Mutations in an antibody Fv directed at a cupin type-2 domain-containing protein

The starting design is an antibody Fv whose VH and VL loops sit across strands and adjoining loops of its target, a cupin type-2 domain-containing protein. All structures and binding effects described here are computed rather than measured.

Target sequence: MQEVPQAASETVEVVDGVHLTQLAAGEAMSVQHFHIEPSAVVPEHSHPHEQVGYVITGTLTFEVDGEEFVVGPGDSYVVPGDEPHGAENRRDDPVSGIDVFSPPRTDPDWLD

Starting VH and VL sequences: VH: QVQLPESGPRLVKPSETLSLTCSVSGESISSSYSMWTWIRQHPGKGLEWIGNIFGSGRTKYSPSLKTRLTISIDTSKNQFYLRLNSATAADTAVYYCARGGAIVRDGFLFYKEGDVWGQGTTVTVSS VL: DIVMTQSPLSLPVTPGEPASISCRSSQSVVIFNFFNLLDWYLQKPGQSPQLLIYLASNRDSGVPDRFSGSGSGTYFTLKISRVEAEDVGVYYCMQNLNFQFTFGQGTKVEIK

The two are predicted to dock like this:
């Protein structure tokens, strides 16, 4: 067992208003915390990792293939590997939650 | 194609405000996810970052200029602006605007800073 | 404040020969233990700067493959495998950790 406290982990603002913290990672999956400021946008992107997420606070709106999905506190979502997706915080309060990736998002070499 | 012409007065008197405009064409500031940047180059010297503005209106400023610096955006004109108060001869430089486009690398989002630059405009601060 | 130090500051070259420029940062510019927030620019005489390399090793679109970037952490290298006359100008490294950009002092490459 290995504990990975958020307070001891690096938080990075990757794009305007989008703060990510890489947390625990095992052989099969990794966990990432997100904190997204009001009106911040996560532009459309894709990755080979399957992404399963959970919203802790606030509301996150996804855009996938022209369709919108609104995810609130306590709700979860899954984004299949390679599926293009974007997200946006359209509210005036922050949104936070976690994403779990499989395979782990700690070694980008397999993205090559 | 994105273009970023700089404009404004070429001569500024000491103690006055240095004001420049970057006109953005080929991309909408309001709907893009790019970072919009001011950079300057003093005569015979290297590049110096001044600050950024995002479509959200959020800004990041060089600590050395922060107390005199305002960067703002006008989405209706598709322009962003530089105001540097209390100009001195030390502010004489070529001023560039630049774009940092959002990109994906290895599944992560980054800004590719300076993927487009303006042609630069020379501002002289002299009495 | 992250200080970027380039070496050499002046680099006379003969066309057809390799060239190498180093860039050292006063502290690590790595995020997530993998991504080096280090870019390279070329400013040709009388022109605006242009992006060559981003994230330490990725060539920007349209940049010839004779340009390559490498390194991690605090030490980075730009190499030109075969210098051409059009490669003259001043080369800058830049770090952008926490969106607080600092440039190296520049390396002037010129034909001897």
């Amino acid at each position: 067992m290995q504990e990975v406290p958020q307070a001891a982990s690096e938080t990075v603002e990757v794009v305007d208003g989008v703060h990510l913290t890489q947390l625990a990672a095992g052989e099969a999956m990794s966990v990432q915390h997100f904190h997204i400021e009001p009106s911040a946008v996560v532009p459309e992107h894709s990755h080979p990792h399957e992404q399963v997420g959970y919203v802790i606070t606030g509301t996150l709106t996804f855009e996938v293939d022209g369709e919108e999905f609104v995810v609130g506190p306590g709700d979860s979502y899954v984004v299949p590997g390679d599926e293009p997706h974007g997200a946006e915080n359209r509210r005036d309060d922050p949104v936070s939650g976690i994403d779990v990736f499989s395979p782990p998002r700690t070694d980008p070499d397999w993205l090559d | 194609q994105v273009q970023l012409p700089e404009s404004g007065p070429r001569l500024v008197k000491p103690s006055e405000t240095l004001s420049l405009t970057c006109s953005v064409s080929g991309e909408s500031i309001s709907s893009s996810y790019s970072m919009w940047t001011w950079i300057r180059q003093h005569p015979g010297k290297g590049l110096e970052w001044i600050g950024n503005i995002f479509g959200s209106g959020r800004t990041k400023y060089s600590p050395s200029l922060k107390t005199r610096l305002t960067i703002s955006i006008d989405t209706s004109k598709n322009q962003f602006y530089l105001r540097l108060n209390s100009a001195t001869a030390a502010d004489t430089a070529v001023y560039y605007c630049a774009r940092g486009g959002a990109i994906v690398r290895d599944g992560f989002l980054f800004y590719k800073e300076g993927d487009v630059w303006g042609q630069g405009t020379t501002v002289t601060v002299s009495s | 404040d992250i200080v970027m130090t380039q070496s050499p500051l002046s680099l006379p070259v003969t066309p057809g020969e390799p060239a190498s420029i180093s860039c050292r940062s006063s502290q690590s510019v790595v995020i997530f233990n993998f991504f080096n927030l280090l870019d390279w620019y070329l400013q040709k005489p009388g022109q605006s700067p242009q992006l060559l390399i981003y994230l330490a090793s990725n060539r920007d679109s349209g940049v010839p493959d004779r340009f390559s970037g490498s390194g991690s952490g605090t030490y980075f290298t730009l190499k030109i495998s075969r210098v051409e006359a059009e490669d003259v100008g001043v080369y800058y490294c830049m770090q952008n950790l926490n969106f607080q950009f600092t440039f190296g002092q520049g390396t002037k490459v010129e034909i001897k």

Numbering is sequential along each chain and follows no antibody scheme. Binder residues carry the prefix VH or VL, and unprefixed residues belong to the target.

CDR-H2 faces two acidic residues: VH F54, VH S56 and VH R58 surround D16, while VH K60 forms a salt bridge with E13. VH Y33 rests on V41 and P43, and CDR-H3 reaches from V15 across P43 and H45 to R105, P108 and L111. VL lies mainly along the strand from V12 to V15. Each variant is built on, and compared with, the best design so far, called the template.

The VH F54Y variant is predicted to bind more weakly than the template. This CDR-H2 residue lies against D16 as either phenylalanine or tyrosine, and the added hydroxyl finds no hydrogen-bond partner on the target. VH Y33 meanwhile exchanges V41 for E44. Burying an unpaired polar group may be costly, although the contacts do not establish the cause. The template is unchanged.

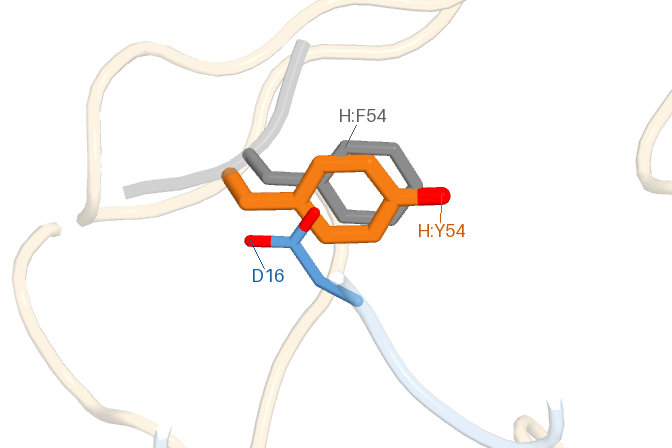
VH F54Y beside D16, with the old side chain in gray, the new one in orange and the target in blue. Throughout, dashed lines are the polar contacts of just the one model drawn; some don't hold up in repeat predictions, and the text doesn't count them.

The VH D106N/VL F34I variant looks like an improvement in the models. In CDR-H3, the aspartate lies against P108 and L111, whereas the asparagine lies against W110 and L111. In CDR-L1, the change to isoleucine moves the contact from P108 to T106, which VH F108 now also reaches. Removing a negative charge beside nonpolar residues of an acidic target is plausibly helpful, but the two contributions cannot be separated. Both mutations enter the template.

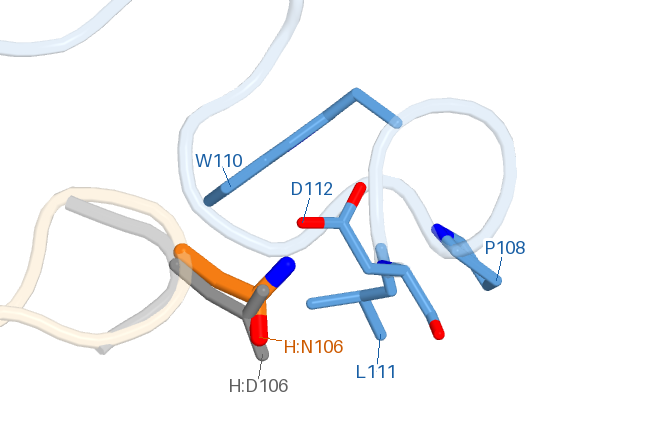
VH D106N with target residues P108, W110, L111 and D112.

Our calculations indicate that VL F99L favors complex formation. Leucine preserves the contacts that phenylalanine makes from CDR-L3 to E13 and V15. Its neighbor VL N98 gains a hydrogen bond to the E13 backbone, while VL F32 loses its backbone bond to E10. The smaller side chain may let CDR-L3 settle more closely against the strand. This mutation is carried forward.

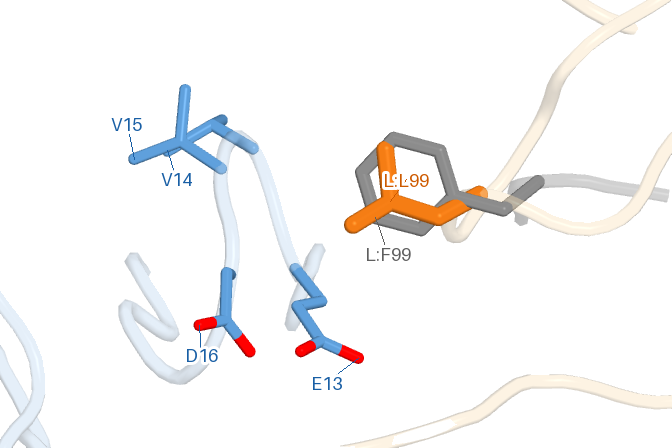
VL F99L with target residues E13 through D16.

For VH L109P, predicted binding is stronger than that of the template. Leucine at this CDR-H3 position touches P43 and H45. Proline keeps P43, gives up H45 and adds V14 and V15, and VH Y33 regains V41. The compact nonpolar ring appears to suit the surface between the valines and P43, and its restricted backbone may also steady the loop. The variant becomes the template.

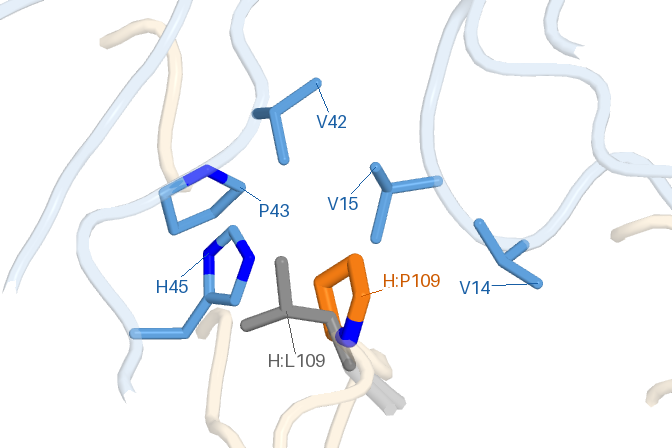
VH L109P among V14, V15, V42, P43 and H45.

VH R58K/VL F32Y looks like a large step backward in the calculations. The lysine retains the salt bridge to D16 and adds E13 and E37, but lacks the hydrogen bond that arginine now makes to the P38 backbone. The CDR-L1 tyrosine forms hydrogen bonds with E10 and L20 yet loses phenylalanine's contact with V14. VL N98 also loses its bond to E13, and VL L99 leaves V15. The new polar interactions apparently fail to repay a looser fit along the strand, though neither mutation can be blamed alone. Neither is kept.

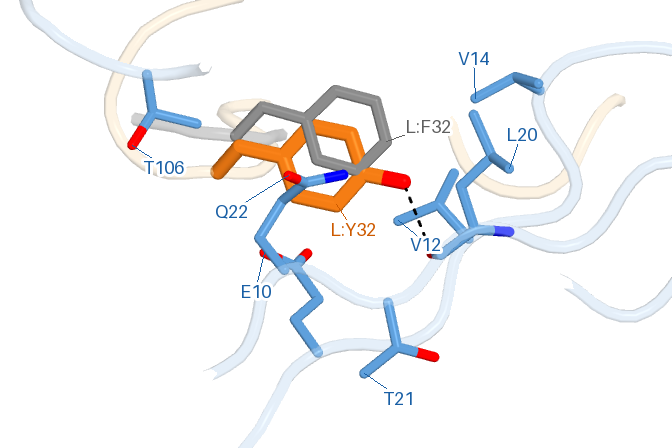
VL F32Y with target residues including E10, V12, V14, L20 and Q22.

The calculations indicate that VH S56D/VL I31D strongly disfavors complex formation. In the template, the serine hydrogen-bonds to D16 and the CDR-L1 isoleucine covers V12. The variant cannot be placed reliably on the target, so its contacts are unknown. One carboxylate would face another at D16, and the second would replace a hydrophobic partner of V12, so either could be responsible. Both are discarded.

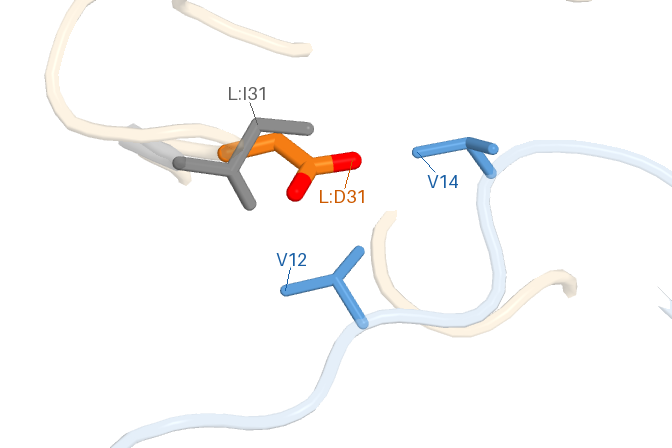
VL I31D near V12 and V14, with the variant superimposed on the template's pose.

Binding of VH F110E/VL N98M is predicted to be far weaker than that of the template. The CDR-H3 phenylalanine only grazes V14 and V15, while the asparagine bonds to the E13 backbone. No dependable binding arrangement emerges for the variant. Glutamate would bring charge close to the valines, and methionine cannot reproduce the amide's hydrogen bonding, but both explanations are tentative. The template stands.

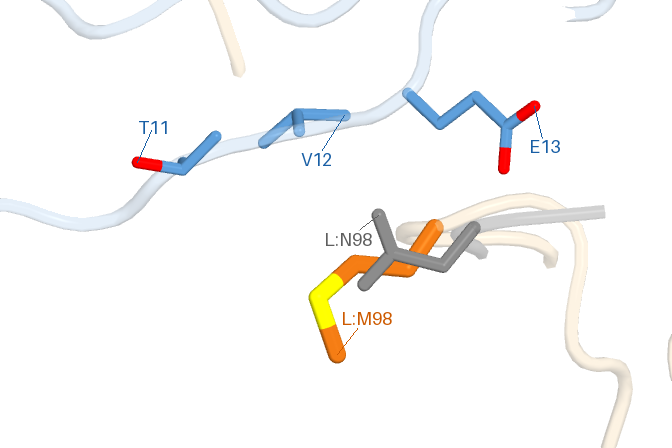
VL N98M near T11, V12 and E13.

In the models, VH R58H/VL L99E is a major setback. Its position on the target is uncertain, leaving only the template's contacts to reason from. Histidine is shorter than arginine and mostly neutral, making it a poor candidate to engage both D16 and the P38 backbone. Glutamate would put a negative charge where leucine lies against V15 and the acidic E13. The pair is dropped.

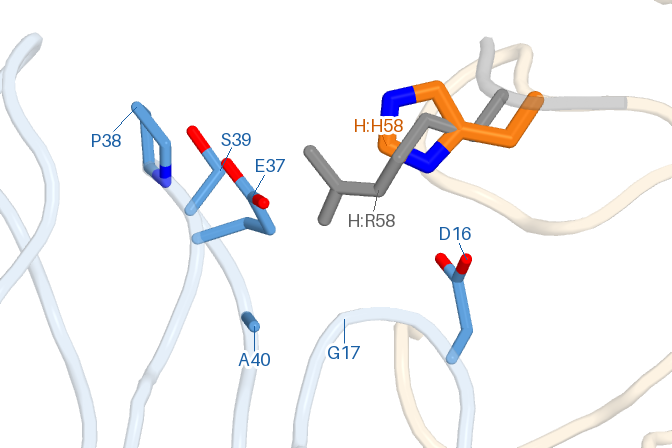
VH R58H near D16, G17 and the segment from E37 to A40.

VH G107I/VL L99I is calculated to disfavor association markedly. The CDR-H3 glycine makes a backbone hydrogen bond to R105, whereas isoleucine there presses against H47 and R105 without that bond, and VH N106 loses L111. VL I99 touches E13 and V15 just as leucine does. The visible disruption is thus in CDR-H3, which may need glycine's flexibility, although an effect of the VL mutation is not excluded. Neither mutation is retained.

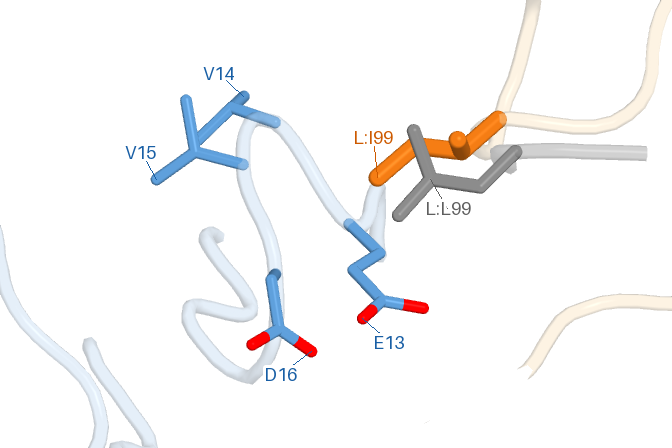
VL L99I with target residues E13 through D16.

The VH F54V variant has predicted binding on par with the template. Valine still touches D16, and VL L99 gains a contact with that residue as VH S56 loses its hydrogen bond to it. Together with the tyrosine result, this suggests that the site accepts a smaller nonpolar group more readily than a longer, hydroxyl-bearing one. The template keeps phenylalanine.

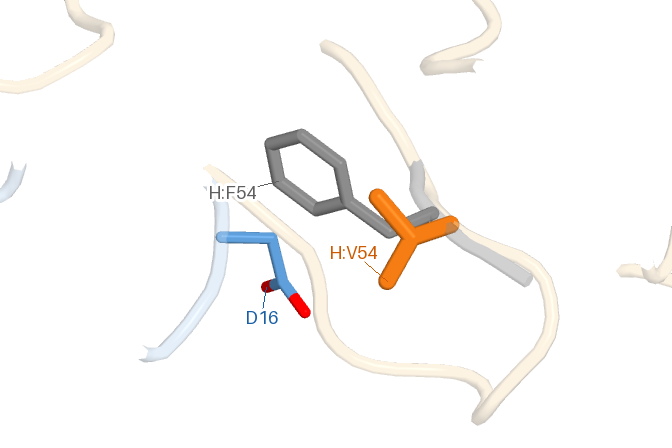
VH F54V beside D16.

VH V104T appears to make little difference to modelled binding. Valine and threonine have nearly the same shape, and both rest against H45 from CDR-H3. The hydroxyl adds no hydrogen bond to the target, suggesting that this contact depends more on shape than on polarity. Threonine is not adopted.

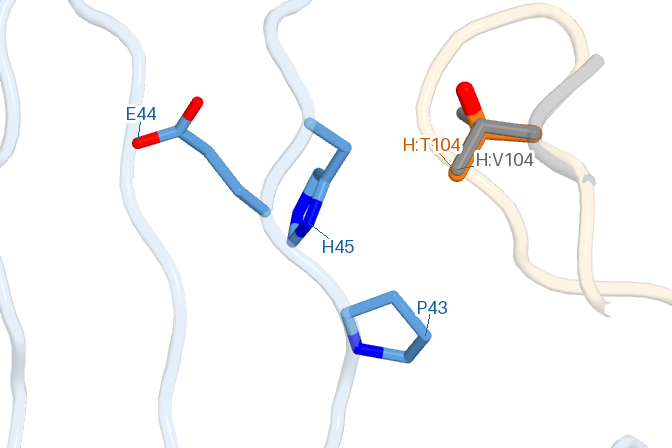
VH V104T with target residues P43, E44 and H45.

Our calculations indicate that VH S56H/F110R heavily disfavors the complex. The mutations replace the small hydrogen-bond partner of D16 with a ring and put a charged side chain near V14 and V15, and no trustworthy pose is obtained. Both variants with a charge at VH 110 fare badly, hinting that the phenylalanine matters despite its marginal contact, but each includes a second mutation. The template is unchanged.

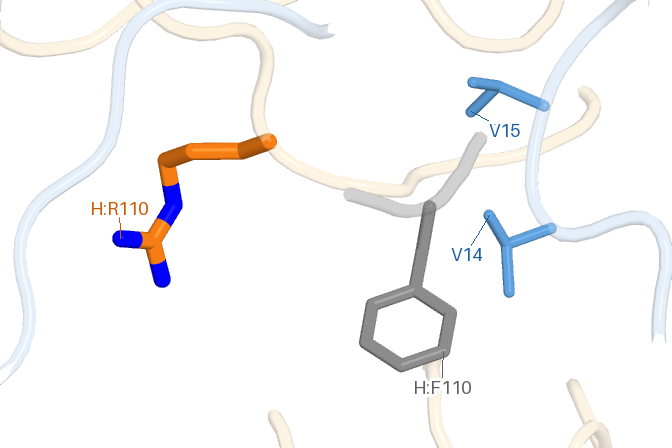
VH F110R near V14 and V15, with the variant overlaid on the template's pose.

The VH S32L/V104I variant is expected to bind more strongly than the template. In CDR-H1, serine touches only V41, while leucine extends to S39 as well. In CDR-H3, isoleucine keeps H45 and also reaches P43, which neither valine nor threonine does. VL I34, whose contact with T106 comes and goes between models, makes it again. Both larger side chains seem to cover more of the surface from S39 to H45, although their separate shares are unknown. Both are carried forward.

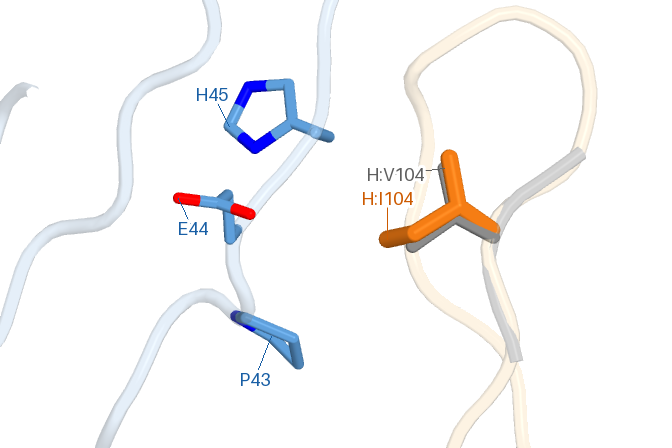
VH V104I with target residues P43, E44 and H45.

VH L32P/Y111H looks like a step backward in the predictions. Proline keeps V41 but loses leucine's contact with S39. The CDR-H3 histidine remains against V15 but lacks tyrosine's hydrogen bond to the D16 backbone, and VL I34 leaves T106. Each new side chain is shorter than the one it replaces, so lost reach at either site could explain the decline. Neither is kept.

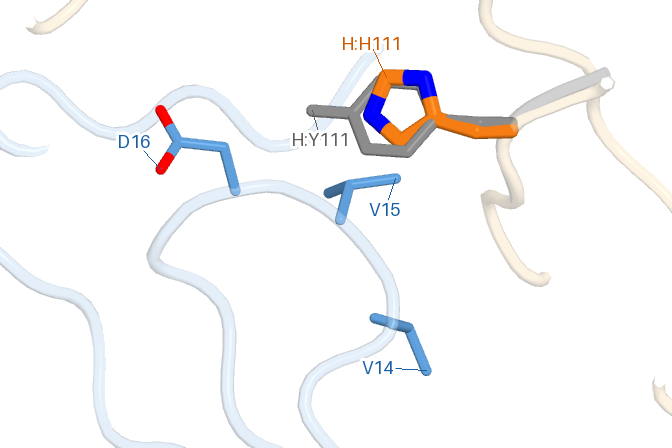
VH Y111H with target residues V14, V15 and D16.

The calculations show VH Y33W/VL L99Y disfavoring complex formation. Tryptophan retains P43 but loses V41. The VL tyrosine stays against E13 and hydrogen-bonds to the backbone of E13 and V14, but gives up V15. Elsewhere, VH N106 gains a bond to D112 and VL I31 reaches E10, while VH R58 and VL N98 lose their bonds to the target backbone. The larger rings may disturb the fit against the valines, though their effects are not separable. The template stands.

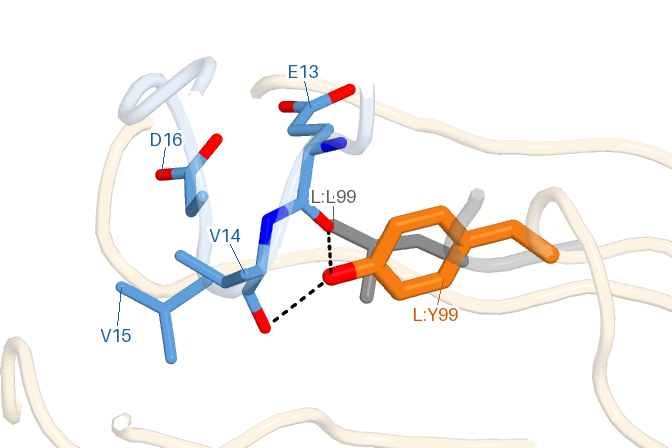
VL L99Y with target residues E13 through D16.

Predicted binding of VH A102S is comparable to that of the template. Alanine and serine both make only glancing contact with P43 from CDR-H3. VH R58 gains a hydrogen bond to the S39 backbone, and VL I34 loses T106. The position seems too peripheral for a small change to matter, and alanine is retained.

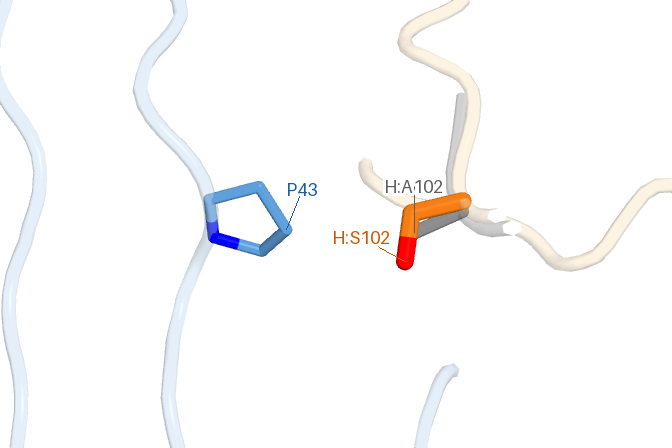
VH A102S near P43.

VH S56Q/K60Y comes out of the calculations far behind the template. Glutamine exchanges serine's hydrogen bond with D16 for one to the S39 backbone. Tyrosine touches and hydrogen-bonds to E13 and D16 but cannot form lysine's salt bridge. VH N106 and VL I34 both lose L111, and VL L99 loses V15. Reduced charge complementarity and poorer nonpolar packing may both contribute, with neither mutation isolated. The pair is discarded.

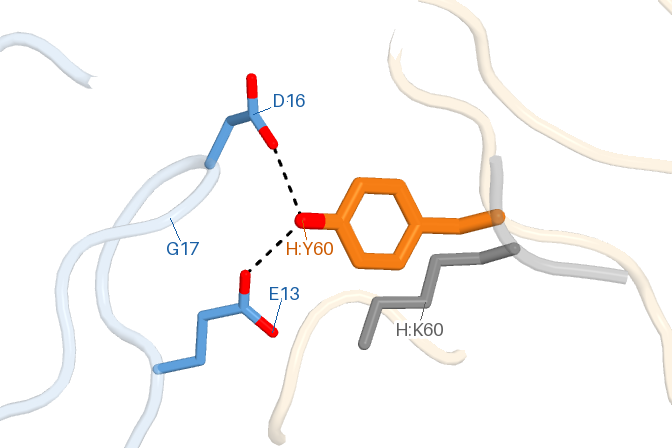
VH K60Y with target residues E13, D16 and G17.

The best design overall carries VH S32L/V104I/D106N/L109P and VL F34I/F99L. It is predicted to bind far better than the starting design, and its interface is modelled with confidence.

Final VH and VL sequences: VH: QVQLPESGPRLVKPSETLSLTCSVSGESISSLYSMWTWIRQHPGKGLEWIGNIFGSGRTKYSPSLKTRLTISIDTSKNQFYLRLNSATAADTAVYYCARGGAIIRNGFPFYKEGDVWGQGTTVTVSS VL: DIVMTQSPLSLPVTPGEPASISCRSSQSVVIFNIFNLLDWYLQKPGQSPQLLIYLASNRDSGVPDRFSGSGSGTYFTLKISRVEAEDVGVYYCMQNLNLQFTFGQGTKVEIK

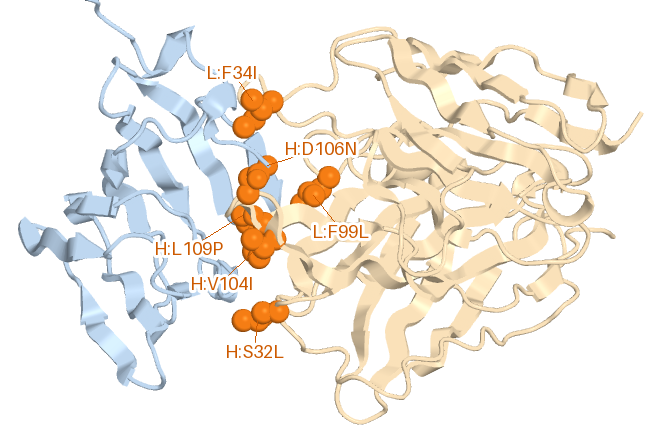
The final complex, with the target in pale blue, the binder in pale orange and side chains that differ from the start as orange spheres.

The predictions favor a binder that covers this target's nonpolar surfaces with closely fitting side chains. The best individually supported choices are proline at VH 109, against V14, V15 and P43, and leucine at VL 99, against E13 and V15. VL I31 and VL F32 cover V12 and its surroundings, while VH L32, VH Y33 and VH I104 span S39, V41, P43 and H45. From R105 to L111, the favored arrangement uses neutral VH N106, flexible VH G107, and hydrophobic VH F108 and VL I34.

The preferred polar contacts are positive charges at VH R58 and VH K60 opposite D16 and E13, a small hydrogen-bond donor at VH S56, and bonds to the target backbone from VH Y111 and VL N98. Much of this evidence comes from paired mutations. With that limit, the models argue against adding carboxylates beside E13 or D16, placing charges near the valines, introducing tyrosine at VH 54, or trading nonpolar packing on V14 and V15 for extra hydrogen bonds.